# Substitutions in a minibinder against an HTH cro/C1-type domain-containing protein

Target sequence: MQYLQIGLKRVHGYGDNMEQKIKQDEIFIGQNIRRLRKEKGIRQTEMVALMQLQNVSVTREALVKIERGIQHIQASQLRAIRNVLKTTYDELLK

Starting binder sequence: SELSEEELEKIRKRKRKLAYEFIDILVKNGNPSEELVEKLYKAGVGVAGNPDEYFDDLQDAFDAVENELDPETIEKLEDILIKIAQ

The predicted pose of the binder on its target:
Amino acid sequence: MQYLQIGLKRVHGYGDNMEQKIKQDEIFIGQNIRRLRKEKGIRQTEMVALMQLQNVSVTREALVKIERGIQHIQASQLRAIRNVLKTTYDELLK
Amino acid sequence: SELSEEELEKIRKRKRKLAYEFIDILVKNGNPSEELVEKLYKAGVGVAGNPDEYFDDLQDAFDAVENELDPETIEKLEDILIKIAQ
């Protein structure tokens, strides 16, 4: 639940709070994941199954939270998502 | 599997009740178009369908009206979606 800690840190004078940037990046990544998944016609249950076939721990609950920006995404999860969606990290991070 | 048909049906019934609650809150607070509401019923909500099969349709409806919802309602709808996804 690291996203709940973002508002507790204050970084004066350097543009953005680092914790806030991480949350903002996760929101964009989640939105990108959901957009790309829907464009390719892949249901969340199908995406979870395909990620699990790559030995990546993920539940449908976790994918819901990731796509809505509520939960941090793990590097292994992001790699599995890139593979399932047949896309690039550039597209996922855009 | 480890679950009986009776246990599976209890889970589906619980999720269906959650889906009805989700839609009730969404309609009352989001004022979705008639077309959106009809789409949800056609996806199976109105005929006691399987919530696991129309889960994306619930999320699409939420996306469509989210800008009209206050944060407390958004959080409540998110919590319900998460419970359905469990």

The target is an HTH cro/C1-type domain-containing protein, or possibly one domain of it, and the binder has 86 residues. All structures and binding outcomes here are computed predictions, and none comes from an experiment.

The site is mostly helical and rich in positive charge. The binder's helix 3 faces target Arg34, Arg37, Lys38, Arg43, Gln44, Arg60, Val64 and Arg68, while helix 4 meets target Arg60, Glu61, Lys65, Arg68 and Ile70. Each variant is built from and compared with the incumbent, the best design so far.

## 1. D60E

Predicted binding is about unchanged by D60E, so the starting design stays. In helix 3, binder Asp60 forms salt bridges with target Arg34 and Lys38, whereas the longer glutamate only grazes target Arg43. Binder Asp56 trades target Arg37 for Arg43 and the Gln44 backbone, and binder Gln59 loses its hydrogen bond to target Arg34. The new contacts may offset the lost ones.

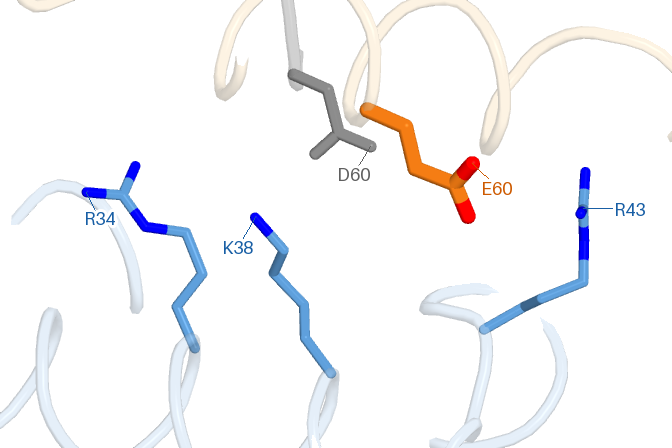
D60E with target Arg34, Lys38 and Arg43, showing the old side chain in gray, the new one in orange and target residues in blue. Throughout, dashed lines are the polar contacts of just the one model drawn; the discussion ignores those that don't recur across predictions.

## 2. E78K

E78K ranks far worse. Binder Glu78, in helix 4, pairs with target Arg68 and rests against Ile70. With lysine, the binder cannot be placed reliably, plausibly because a positive charge now faces the arginine.

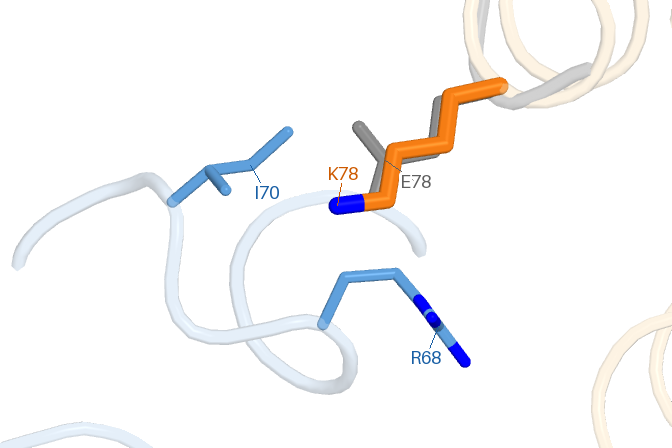
E78K beside target Arg68 and Ile70.

## 3. E78R and I82F

Together, E78R and I82F bring a large predicted loss. In helix 4, arginine replaces the acid that pairs with target Arg68, and a bulky ring replaces the isoleucine lying against target Glu61 and Lys65. No dependable pose emerges. Charge reversal could be enough, as variant 2 suggests, so the effect of the phenylalanine remains unknown.

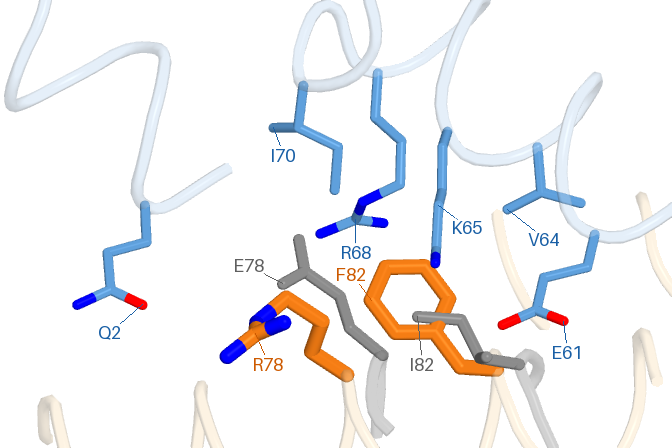
E78R and I82F with target residues including Glu61, Lys65, Arg68 and Ile70.

## 4. D60P and I74V

Predicted binding is greatly reduced by D60P with I74V. Proline removes the charge facing target Arg34 and Lys38 and may distort helix 3, as it cannot donate a backbone hydrogen bond. Binder Ile74, in helix 4, only brushes target Arg68 in the incumbent. Proline is the likelier cause, but the pose is uncertain and neither substitution is tested alone.

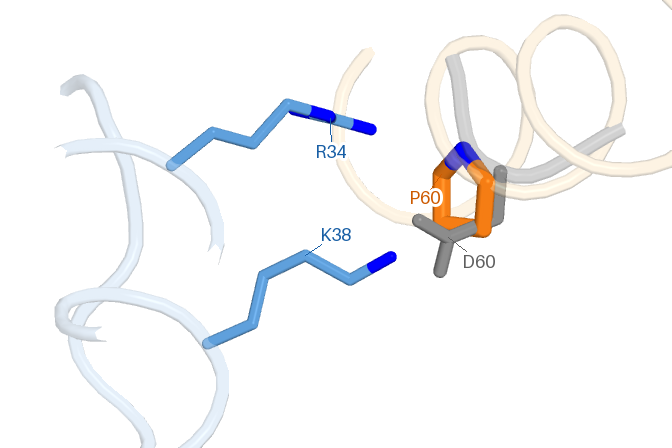
D60P laid onto the earlier design's pose, near target Arg34 and Lys38.

## 5. D56K

D56K is far inferior by the score. Binder Asp56, in helix 3, forms a salt bridge with target Arg37, while the lysine variant has no trustworthy placement. Repulsion from this basic patch is a reasonable explanation.

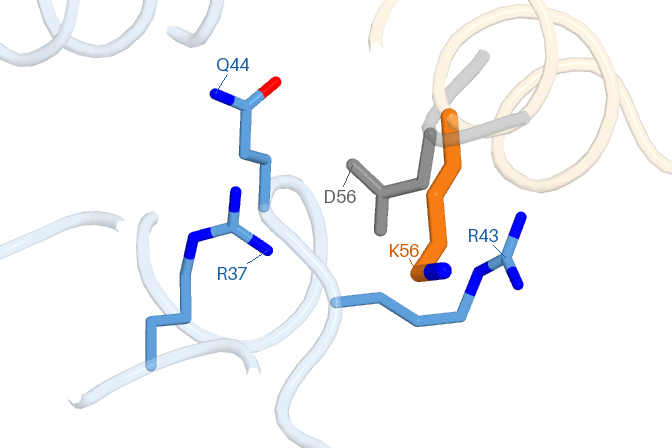
D56K overlaid on the earlier pose, with target Arg37, Arg43 and Gln44.

## 6. D60F

The D60F variant ranks worse. Phenylalanine cannot replace the aspartate's salt bridges to target Arg34 and Lys38, and its own contacts are uncertain. Since glutamate loses those bridges at no evident cost, negative charge in this area may matter more than the exact pairing.

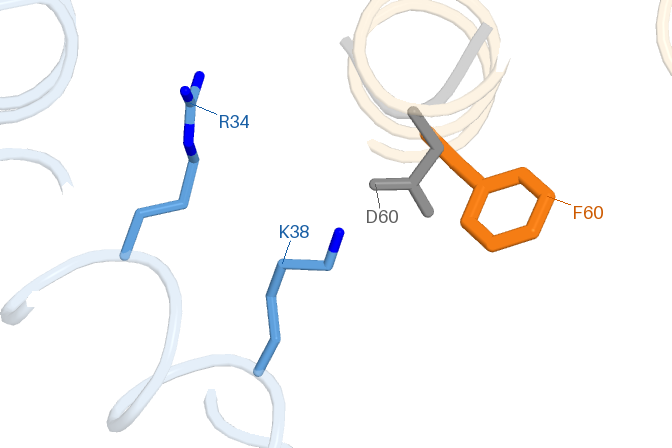
D60F next to target Arg34 and Lys38.

## 7. A85D

A85D reduces predicted binding. Binder Ala85, at the end of helix 4, nestles against target Arg60 and Glu61. Aspartate might pair with the arginine, but it also brings extra bulk and a like charge toward the glutamate. Those costs may dominate, though the complex is too uncertain to tell.

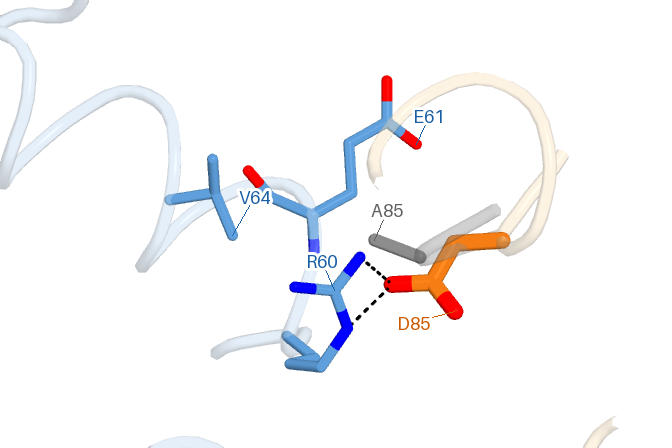
A85D among target Arg60, Glu61 and Val64.

## 8. I84D

A large predicted loss follows I84D. Binder Ile84 makes a backbone hydrogen bond with target Arg60, which aspartate could in principle keep, so the contacts do not explain the result. The variant lacks a reliable pose, and one possibility is that helix 4 needs a hydrophobic side chain here to sit properly within the binder.

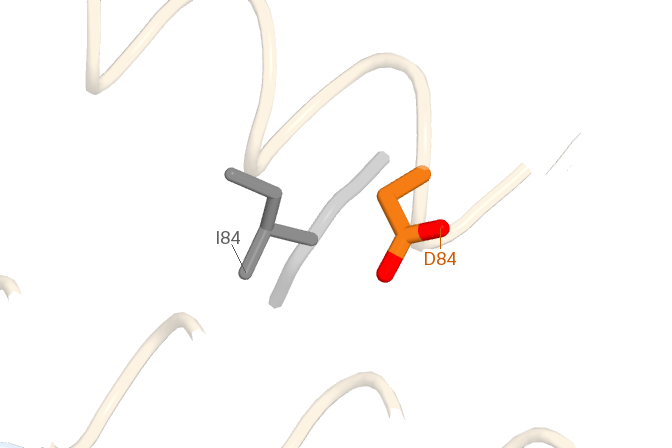
I84D, with no target residue close enough to be drawn.

## 9. F62Y and I82R

Combining F62Y and I82R gives a variant that ranks far worse. In the incumbent, Phe62 of helix 3 leans on target Arg68, and Ile82 of helix 4 on target Glu61 and Lys65. The substitutions add a hydroxyl to one nonpolar contact and a charge to the other. Either could be responsible, and the binding geometry is unresolved.

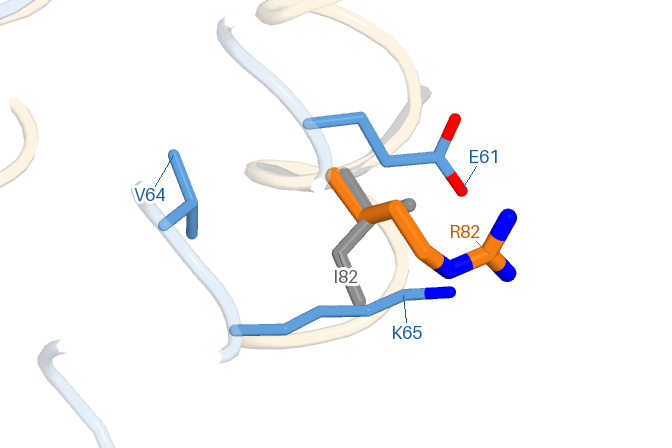
I82R laid onto the earlier pose, with target Glu61, Val64 and Lys65.

## 10. E66T

E66T leaves predicted binding essentially level, and the starting design remains the incumbent. Binder Glu66, in helix 3, bridges to target Arg68, but threonine finds no lasting partner. The pose shifts: binder Asp56 gains contacts with target Arg34 and Lys38, while binder Gln59 loses its hydrogen bond to Arg34. The Glu66 bridge appears dispensable, perhaps because other binder acids also serve target Arg68.

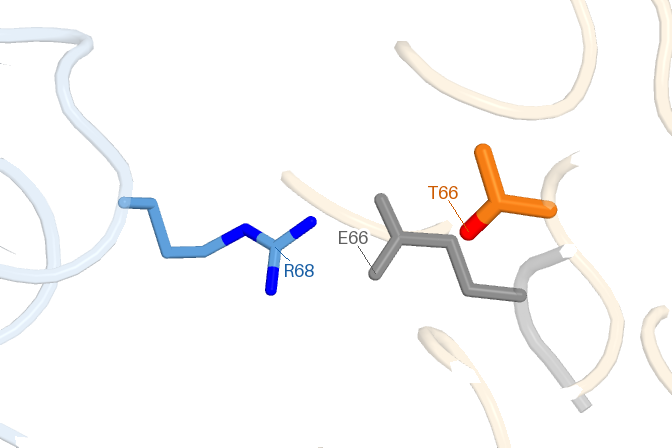
E66T near target Arg68.

## 11. Q59M

Predicted binding is improved by Q59M, and this variant becomes the incumbent. Binder Gln59, in helix 3, hydrogen-bonds to target Arg34 and Gln44 and lies against Arg34. Methionine gives up the hydrogen bonds but touches both Arg34 and Arg68. Arginine has a hydrocarbon stem beneath its charged tip, and a flexible nonpolar side chain may fit well between two such residues.

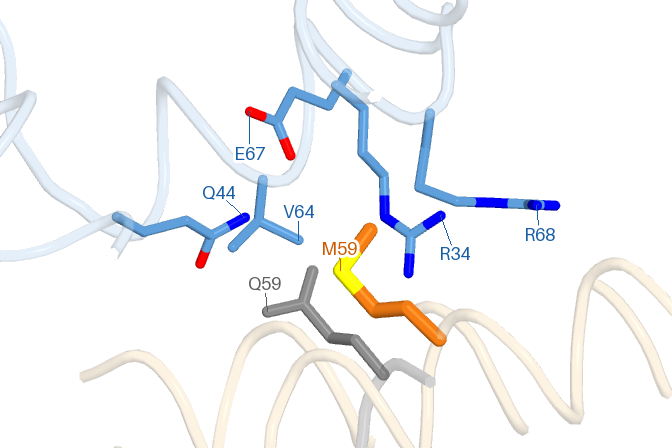
Q59M amid target Arg34, Gln44, Val64, Glu67 and Arg68.

## 12. K13A and F62L

K13A with F62L yields a predicted gain, and both are carried forward alongside Q59M. Binder position 13, in helix 1, has no persistent target contact before or after. At position 62, leucine keeps the phenylalanine's contact with target Arg68. A smaller side chain may fit better, or alanine may help by favoring the helix and removing a positive charge. The credit cannot be assigned to either alone.

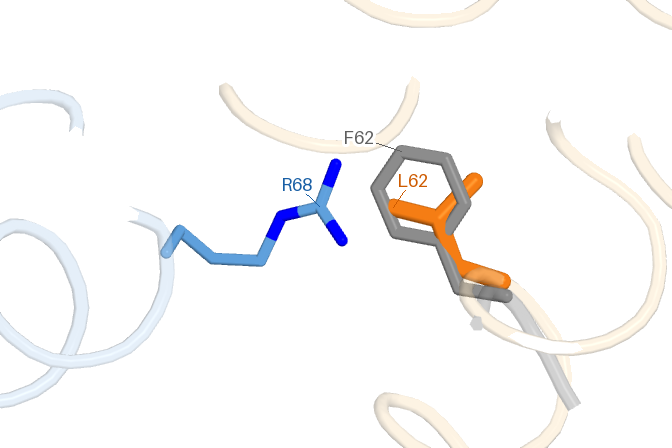
F62L beside target Arg68.

## 13. D56Y

With D56Y, predicted binding is sharply reduced. In the current incumbent, Asp56 forms salt bridges with target Arg34 and Arg37 and a backbone hydrogen bond with Arg34, despite lying near target Glu67. The tyrosine variant cannot be positioned with confidence. Taken with D56K, this suggests that the position needs negative charge, small size or both.

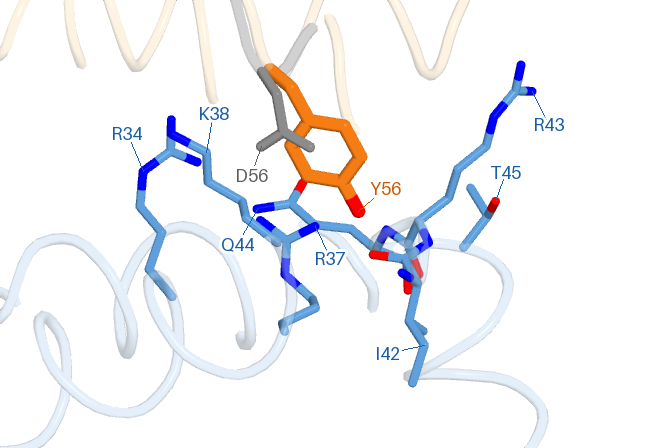
D56Y overlaid on the earlier pose, with target residues including Arg34, Arg37 and Lys38.

## 14. E53V and D60A

The pair E53V and D60A is far inferior by the score. Helix 3 loses two acids: Glu53, in marginal contact with target Arg43, and Asp60, which bridges to target Arg34 and Lys38. No reliable complex is predicted. Poorer charge complementarity is plausible, though each substitution's share is unknown.

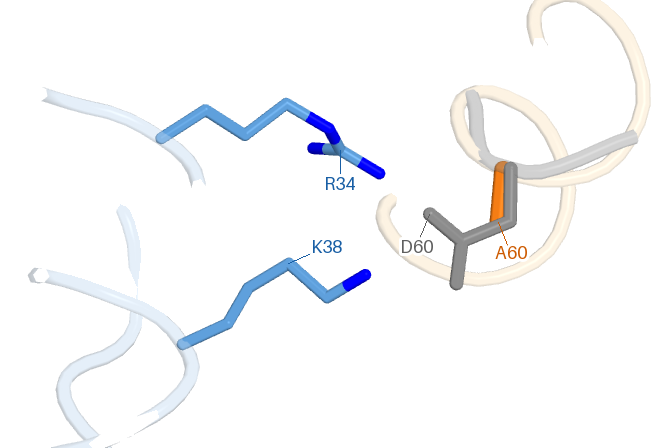
D60A laid onto the earlier pose, near target Arg34 and Lys38.

## 15. D60W and E66D

D60W plus E66D produces a large predicted loss. Tryptophan puts a big neutral ring where aspartate pairs with target Arg34 and Lys38, and E66D shortens an acid that reaches target Arg68. The pose is uncertain. The earlier D60F and E66T results point toward the tryptophan without proving it responsible.

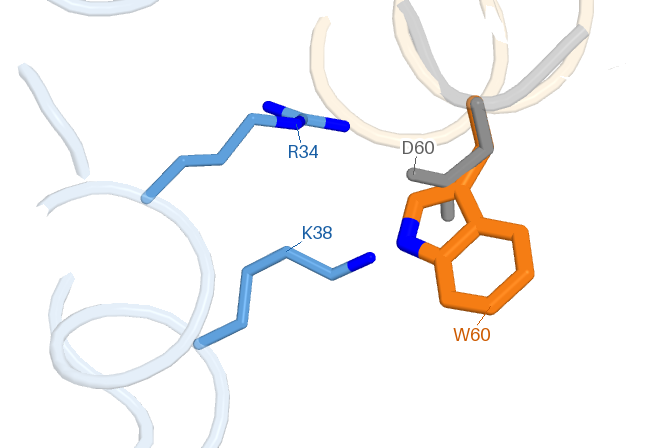
D60W superimposed on the earlier pose, with target Arg34 and Lys38.

## 16. D52S

D52S ranks far worse than the incumbent. In helix 3, the salt bridge from binder Asp52 to target Arg60 becomes a hydrogen bond from serine, and binder Phe55 loses its contact with that arginine. The aspartate may therefore both attract the arginine and hold it against the neighboring ring.

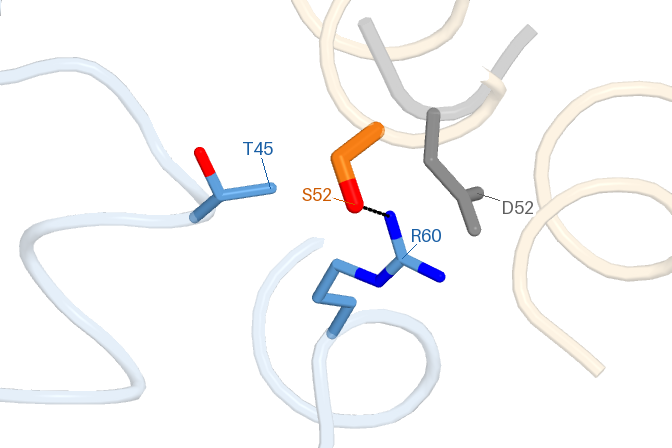
D52S with target Thr45 and Arg60, the old binder laid onto the new pose.

## 17. L62Q

Predicted binding falls steeply with L62Q. Binder Leu62 sits against target Arg68, whereas glutamine hardly reaches it and the binder shifts. Both phenylalanine and leucine maintain this contact, which suggests that it depends on a nonpolar surface.

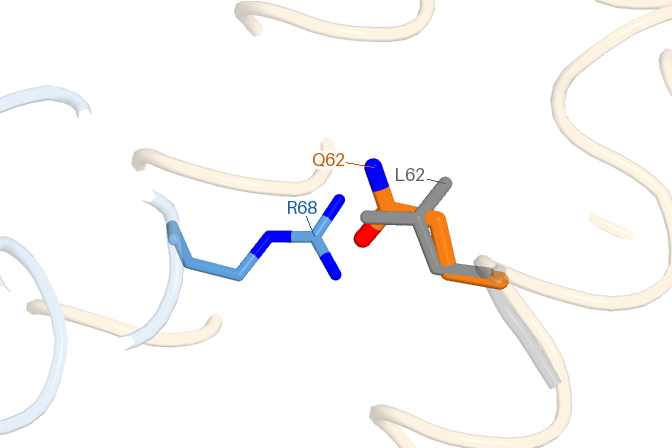
L62Q with target Arg68, the old binder laid onto the new pose.

## 18. E78D

E78D is superior by the score and joins the incumbent. Like the glutamate, binder Asp78 forms a salt bridge with target Arg68 and touches Ile70, so the contacts alone do not explain the gain. The shorter acid may give up less freedom on binding, while keeping the charge that lysine and arginine reverse.

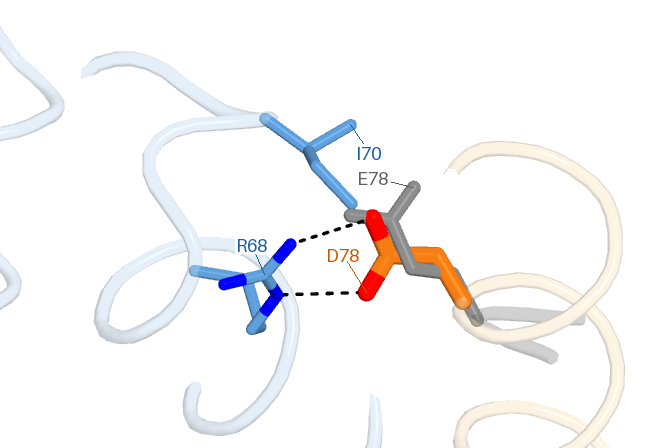
E78D beside target Arg68 and Ile70.

## The resulting design

The best design overall carries K13A, Q59M, F62L and E78D. It ranks far better than the starting design, and its interface is predicted with confidence.

Final binder sequence: SELSEEELEKIRARKRKLAYEFIDILVKNGNPSEELVEKLYKAGVGVAGNPDEYFDDLMDALDAVENELDPETIEKLDDILIKIAQ

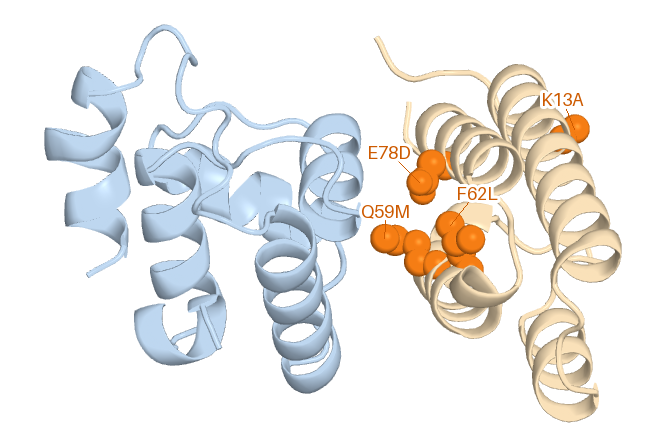
The whole final complex, with the target pale blue, the binder pale orange and side chains that differ from the start as orange spheres.

## What this target wants from a binder

The predictions favor acids facing the target's basic residues. The clearest cases are binder Asp52 against target Arg60, binder Asp56 against target Arg34 and Arg37, and binder position 78 against target Arg68, where aspartate outranks glutamate. Binder position 60 accepts either acid, and position 66 tolerates threonine. Binder Glu53 and Asp63 also form modelled salt bridges, but neither is tested alone.

Among these charges, the predictions favor nonpolar side chains lying along the target's arginines: methionine at binder position 59 and a hydrophobic residue such as leucine at 62. Binder Phe55, Ile82 and Ala85 supply further close contacts.

The changes to avoid are positive charge at binder positions 56 and 78, loss of the acid at 52, 56 or 60, and a polar replacement such as glutamine at 62. Negative charge also has to be well placed, since aspartate at binder position 84 or 85 reduces predicted binding even against this basic site.